# Designing a minibinder against an (S)-ureidoglycine aminohydrolase cupin domain-containing protein

Target, from an Acidimicrobiaceae bacterium (possibly one domain of the protein): MDPANVIGEAVEHEYVFHLGAPTWGELVAGVWSCSPCTERIDSQPCDEFCQILEGTVVLTADDGTVHEFGPGDGFVIPVGWAGTWHMPVAVRKTYVILDPAPSTDAA

Starting binder, 78 residues: GVFFLTEEQQEYLKLILSIFAREMEELIDPGDKEGQEGLAEFKVRKQRFEEEGVLSVEDAAFFYQQFLRVMEALKEKQ

The site is a largely hydrophobic surface of target strands. Binder helix 1 runs from target Y15 and F17 past V96 to F49. Helix 3 covers target W24, L27, L98, F49 and V76 and reaches the target's acidic loop residue D47.

All structures and binding effects here are computed predictions, with no experimental measurements behind them. Mutations always refer to the binder, and each mutant is compared with the template, the best design so far.

## I19N and A61W

In helix 1, I19 lies against target F49, Q51 and T94, while A61 in helix 3 grazes target W24. What follows from making the first polar and the second bulky?

Result: The modelled interaction gets much weaker, and the binder has no reliable placement. Lost hydrophobic packing or crowding by tryptophan could be responsible. The template is unchanged.

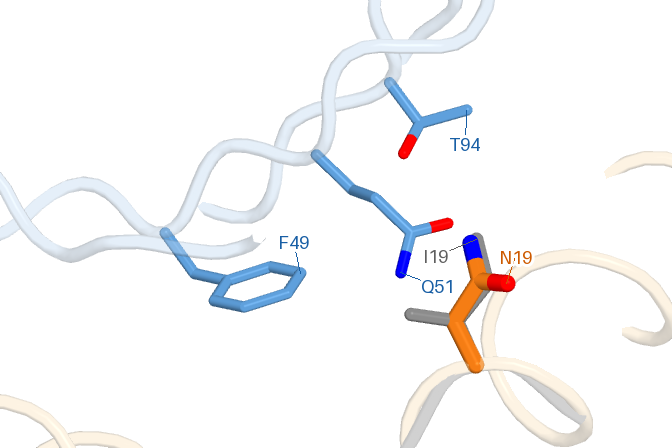
I19N laid onto the template's pose near target F49, Q51 and T94, with the old side chain gray, the new one orange and target residues blue. Each close-up shows one of several predicted models, with close polar atoms joined by dashes; a bond that most other predictions lack is treated as absent in the text.

## L5V, Y12R and L13I

Loop residue L5 and helix 1 residue L13 touch target F17. Binder Y12 covers target Y15, F17, A29, G30 and V31, hydrogen bonding to the G30 backbone. How do an arginine and two beta-branched residues fare here?

Result: This mutant is predicted to weaken binding and is dropped. The binder adopts a different pose, where R12 forms a salt bridge with target D47 and touches target V79 and P100. Binder V5 has no lasting contact, and I13 only brushes target F49 and V76. A charge may suit the original nonpolar patch poorly.

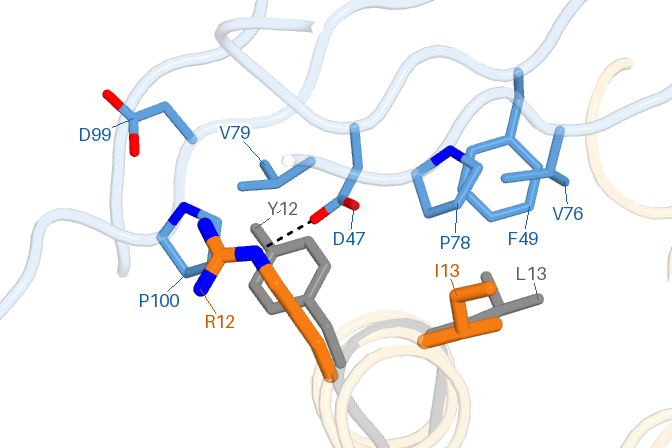
Y12R and L13I near target D47, F49, V76, V79 and P100, with the old binder laid onto the new pose.

## F3L, F20Y and Y64H

Loop residue F3 touches target L19, and F20 in helix 1 meets target F49 and V96. In helix 3, Y64 contacts target W24 and L98 and hydrogen bonds to the W24 backbone. What happens when all three rings change?

Result: Predicted binding falls sharply, leaving no dependable pose to inspect. Smaller side chains at 3 and 64, or a buried hydroxyl at 20, might each contribute. None is kept.

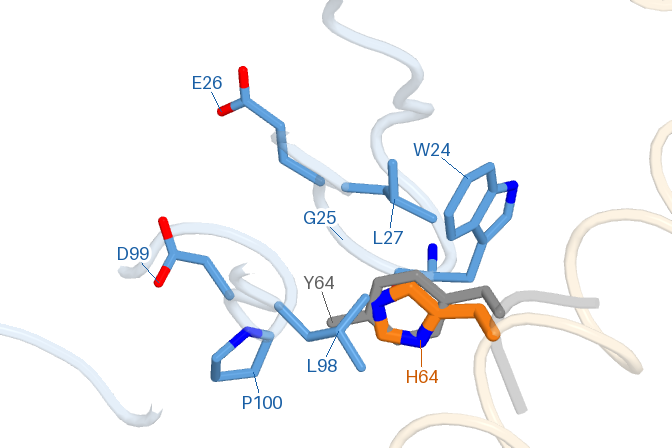
Y64H with target W24, E26, L27 and L98.

## Y12F and L74I

Y12F removes the hydroxyl from the residue that hydrogen bonds to target G30. L74I reshapes a helix 3 side chain resting on target F49 and V76. Which way does the prediction move?

Result: The modelled interaction gets stronger, and both mutations enter the template. Binder F12 loses the hydrogen bond but covers the same patch, I74 keeps both partners, and Y64 gains a hydrogen bond to the target E26 backbone. Nonpolar fit may improve at either position; their contributions cannot be separated.

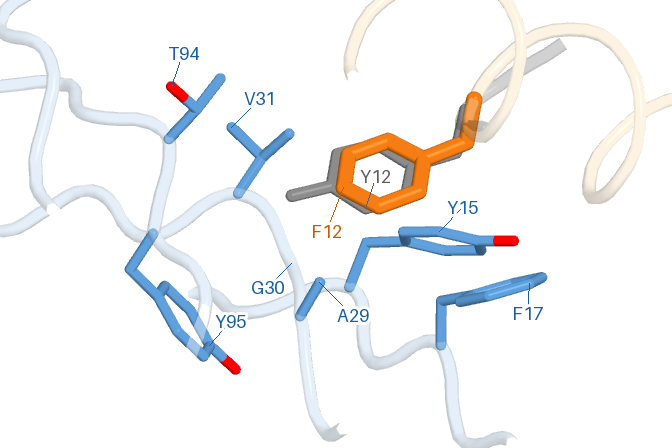
Y12F with target Y15, F17, A29, G30 and V31.

## E8A, K75R and Q78K

E8 in helix 1 touches target Y15. K75 in helix 3 forms a salt bridge with target D47 and contacts target V76 and P78, while the binder's terminal Q78 hydrogen bonds to the V76 backbone. What does altering both ends of the interface do?

Result: The combination is predicted to weaken binding greatly and is discarded. Binder R75 keeps the salt bridge, but A8 hardly reaches target Y15, and K78 trades its hydrogen bond for contact with target H67. Binder Y64 also loses its bond to target E26. These losses may add up.

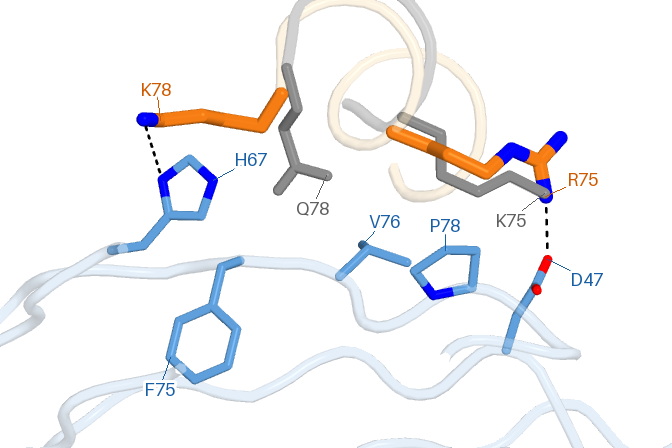
K75R and Q78K with target D47, H67, V76 and P78.

## I19R, E23Q and I74M

Binder I19, its helix 1 neighbour E23, and I74 all touch target F49; I19 also meets target Q51, and I74 target V76. How does this cluster respond to new side chains?

Result: Modelled binding is much weaker, so the template stays. Binder M74 retains both partners, but R19 keeps only target Q51, Q23 has no steady contact, and Y64 loses its bond to target E26. Uncovering the target F49 ring is a plausible cause.

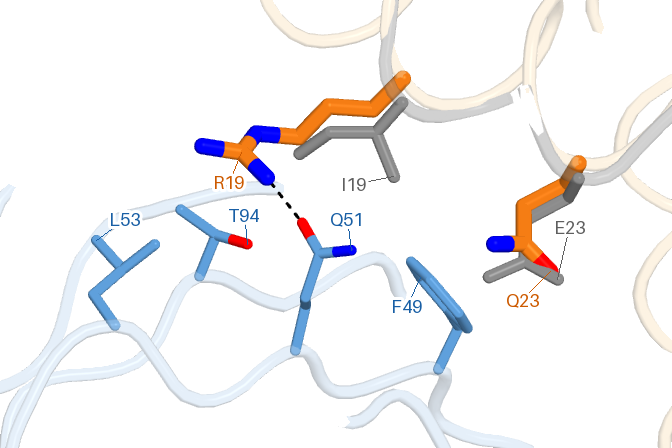
I19R and E23Q with target F49, Q51, L53 and T94.

## E8Y, E23L and E72Y

Binder E8 touches target Y15, E23 touches target F49, and E72 in helix 3 sits near the like charge of target D47. What if all three glutamates become more hydrophobic residues?

Result: A large loss of predicted binding rules this mutant out. Binder Y8 and L23 keep their partners, and Y72 makes no stable contact. New packing appears on target A29 and W24, while I19 leaves target Q51 and Y64 loses its bond to target E26. These mixed changes do not explain so large a loss.

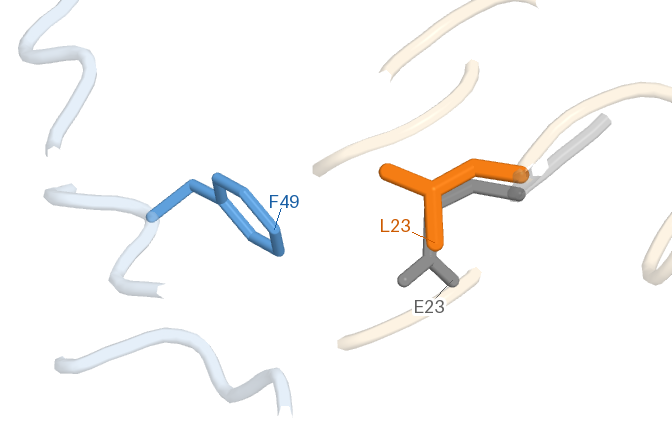
E23L with target F49.

## L68K

L68 in helix 3 leans on target L98. What is the effect of a lysine here?

Result: L68K is predicted to strengthen binding and joins the template. The lysine still contacts target L98, presumably through its hydrocarbon stem, although binder Y64 loses its bond to target E26. The contacts do not explain the gain; a positive charge may complement this acidic target.

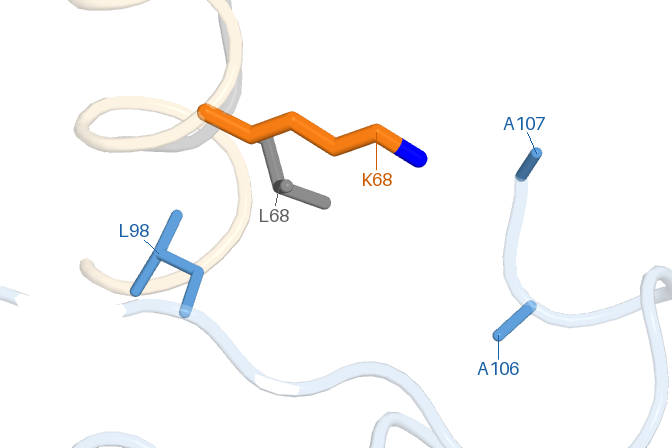
L68K with target L98, A106 and A107.

## Y64I, M71K and I74W

Along helix 3, Y64 engages target W24 and L98; M71 touches target D47, E48, F49, V76 and L98; and I74 meets target F49, F75 and V76. What comes of changing size and charge along this face?

Result: The modelled interaction gets far weaker, with no trustworthy pose, and the template stands. A lost ring, a buried charge and an oversized side chain are all possible causes.

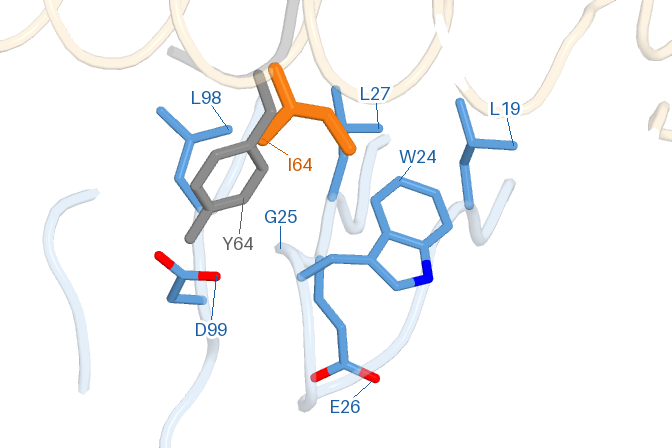
Y64I with target W24, E26, L27 and L98.

## E23Q

Binder E23 rests against target F49. Does replacing its acid with an amide matter?

Result: Predicted binding is essentially unchanged, and the template keeps E23. Glutamine touches target F49 too, suggesting that this contact does not need the charge.

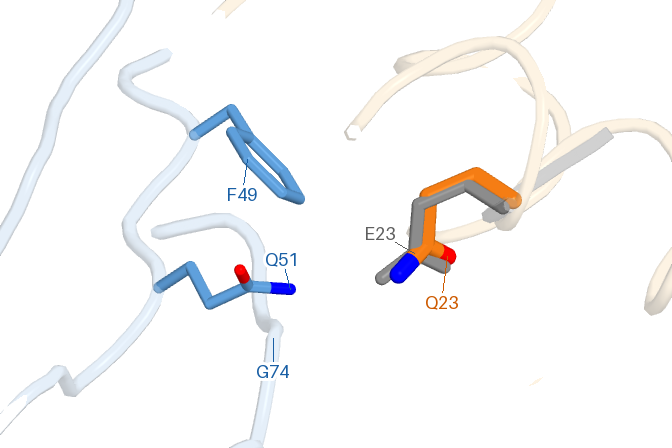
E23Q with target F49, Q51 and G74.

## V2T and F67M

Loop residue V2 has no regular target partner, while F67 in helix 3 contacts target L27 and L98. How do threonine and a flexible methionine compare?

Result: The modelled interaction holds about level, and the pair is not adopted. Binder T2 still has no partner, M67 touches only target L27, and K68 loses target L98. A ring at 67 appears dispensable.

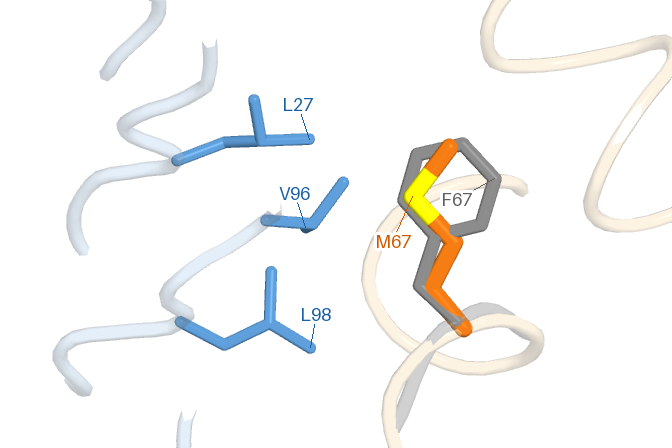
F67M with target L27, V96 and L98.

## K75R

Binder K75 lies against target D47, V76 and P78, pairing its charge with D47. What does arginine do as the only mutation?

Result: It is predicted to weaken binding, so lysine remains. Binder R75 preserves the salt bridge and touches target P78, but no longer packs against target D47 or V76. That fit seems to matter, since the mutant loses even though binder E72 is no longer close to target D47.

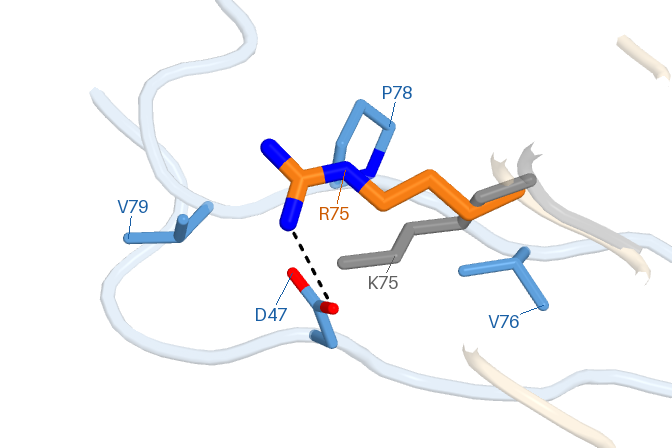
K75R with target D47, V76, P78 and V79.

## Q9V

Q9 in helix 1 lies against target F17. How does a short hydrophobic side chain serve there?

Result: The modelled interaction gets weaker, and Q9 stays. Valine still touches target F17, but binder L5 no longer does. Valine's low helix propensity may be a factor, as the contacts give no clear answer.

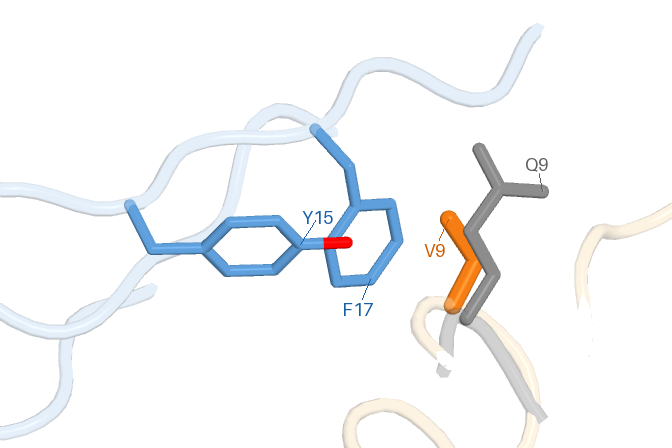
Q9V with target Y15 and F17.

## E23L

Binder E23 places a charged side chain beside target F49. What changes with leucine alone?

Result: There is little difference in predicted binding, so the template is retained. Leucine keeps the target F49 contact, and binder L5 loses target F17. Extra hydrophobicity at 23 apparently adds nothing.

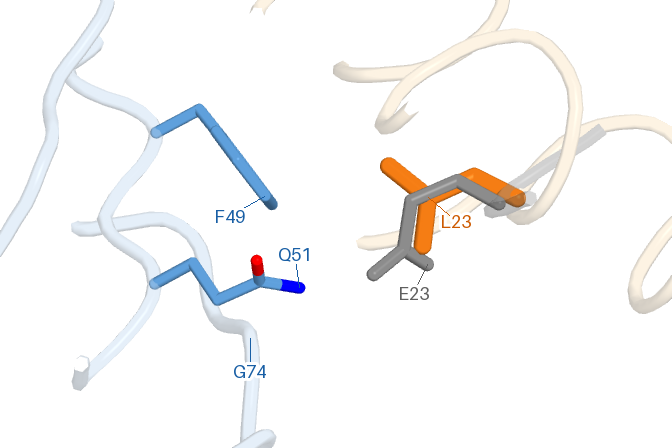
E23L with target F49, Q51 and G74.

## F20Y and E23D

Binder F20 sits on target F49 and V96, with E23 also touching that F49. What happens when one gains a hydroxyl and the other shortens?

Result: Binding is predicted to weaken greatly, and neither is kept. Binder Y20 adds hydrogen bonds to target T94 and the F49 backbone, but D23 only skims target F49 and Q51. Among other shifts, I19 loses target F49, I16 moves from target V96 to T94, and Y64 loses its bond to target W24. The new bonds probably fail to repay the disturbed packing.

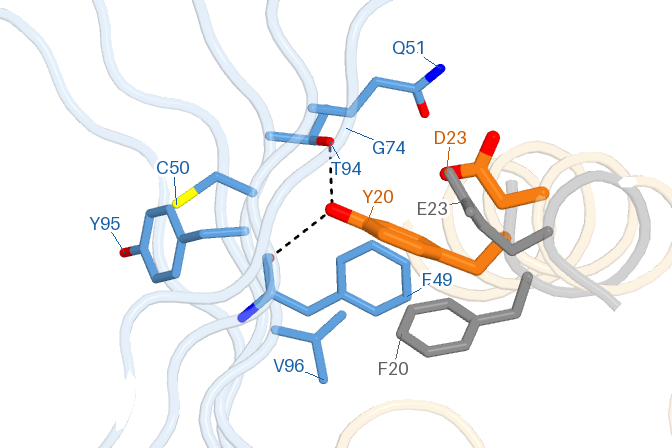
F20Y and E23D with target F49, Q51, T94 and V96.

## F3L and F12R

Binder F3 touches target L19, and F12 spans target Y15, F17, A29, G30 and V31. What is the effect of exchanging these rings for leucine and arginine?

Result: Weaker modelled binding leaves the template in place. Binder L3 keeps target L19, but R12 loses target A29 and G30, and Y64 loses its bond to target W24. Both mutants with arginine at 12 fare worse, suggesting a preference for a ring, though neither isolates that mutation.

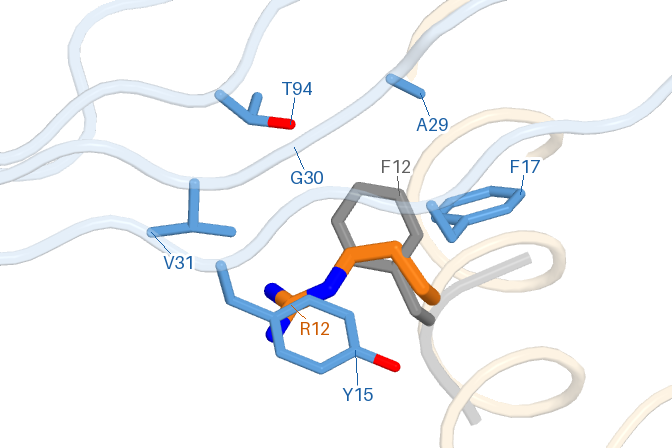
F12R with target Y15, F17, A29, G30 and V31.

## E23Q, V57D and F67M

Binder E23 touches target F49, and F67 touches target L27 and L98. V57 in helix 3 has no persistent target contact. What does aspartate there do alongside the other two mutations?

Result: The modelled interaction gets stronger, and all three are carried forward. Binder D57 hydrogen bonds to target W24, which also gains contacts from binder F3 and A60. Binder Y64 switches its backbone partner from target W24 to D99. Q23 keeps target F49, M67 keeps only target L27, and K68 loses target L98. Since E23Q alone and F67M with V2T are neutral, closer engagement of target W24 is a plausible explanation, but no mutant isolates V57D.

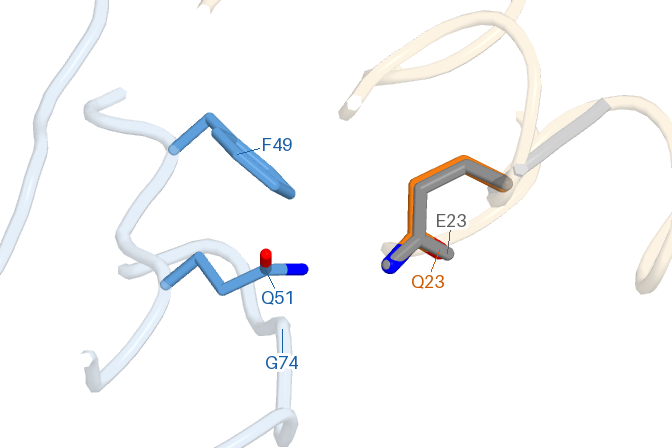
E23Q with target F49, Q51 and G74.

## The final design

The best design carries Y12F, E23Q, V57D, F67M, L68K and L74I. Its interface is confidently modelled, and its predicted binding is far stronger than that of the starting binder.

Final sequence: GVFFLTEEQQEFLKLILSIFARQMEELIDPGDKEGQEGLAEFKVRKQRFEEEGVLSDEDAAFFYQQMKRVMEAIKEKQ

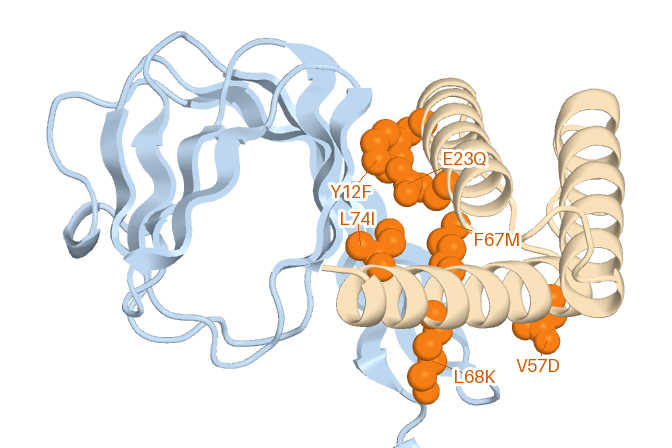
The whole final complex, with the target pale blue, the binder pale orange and side chains that differ from the start as orange spheres.

## What this target wants

The predictions favor continuous nonpolar coverage of the target's strands. On helix 1, that means F12 over target Y15, F17 and A29 to V31, with I16, I19 and F20 covering target V96 and F49. On helix 3, M71 and I74 cover target F49 and V76, and aromatic Y64 meets target W24 and L98.

Around this core, the favored binder has D57 hydrogen bonding to target W24, K75 pairing with target D47, Q78 bonding to the target V76 backbone, Q9 against target F17, and lysine at 68. Binder position 23 accepts glutamate, glutamine or leucine, and 67 accepts phenylalanine or methionine.

The predictions disfavor Q9V and K75R individually. With less certainty, because these come only in combinations, they also argue against arginine at 12, polar or charged residues at 19, tyrosine at 20, lysine at 71 and replacing Y64. A new hydrogen bond or a preserved salt bridge does not appear to make up for lost packing around target F49 and V76.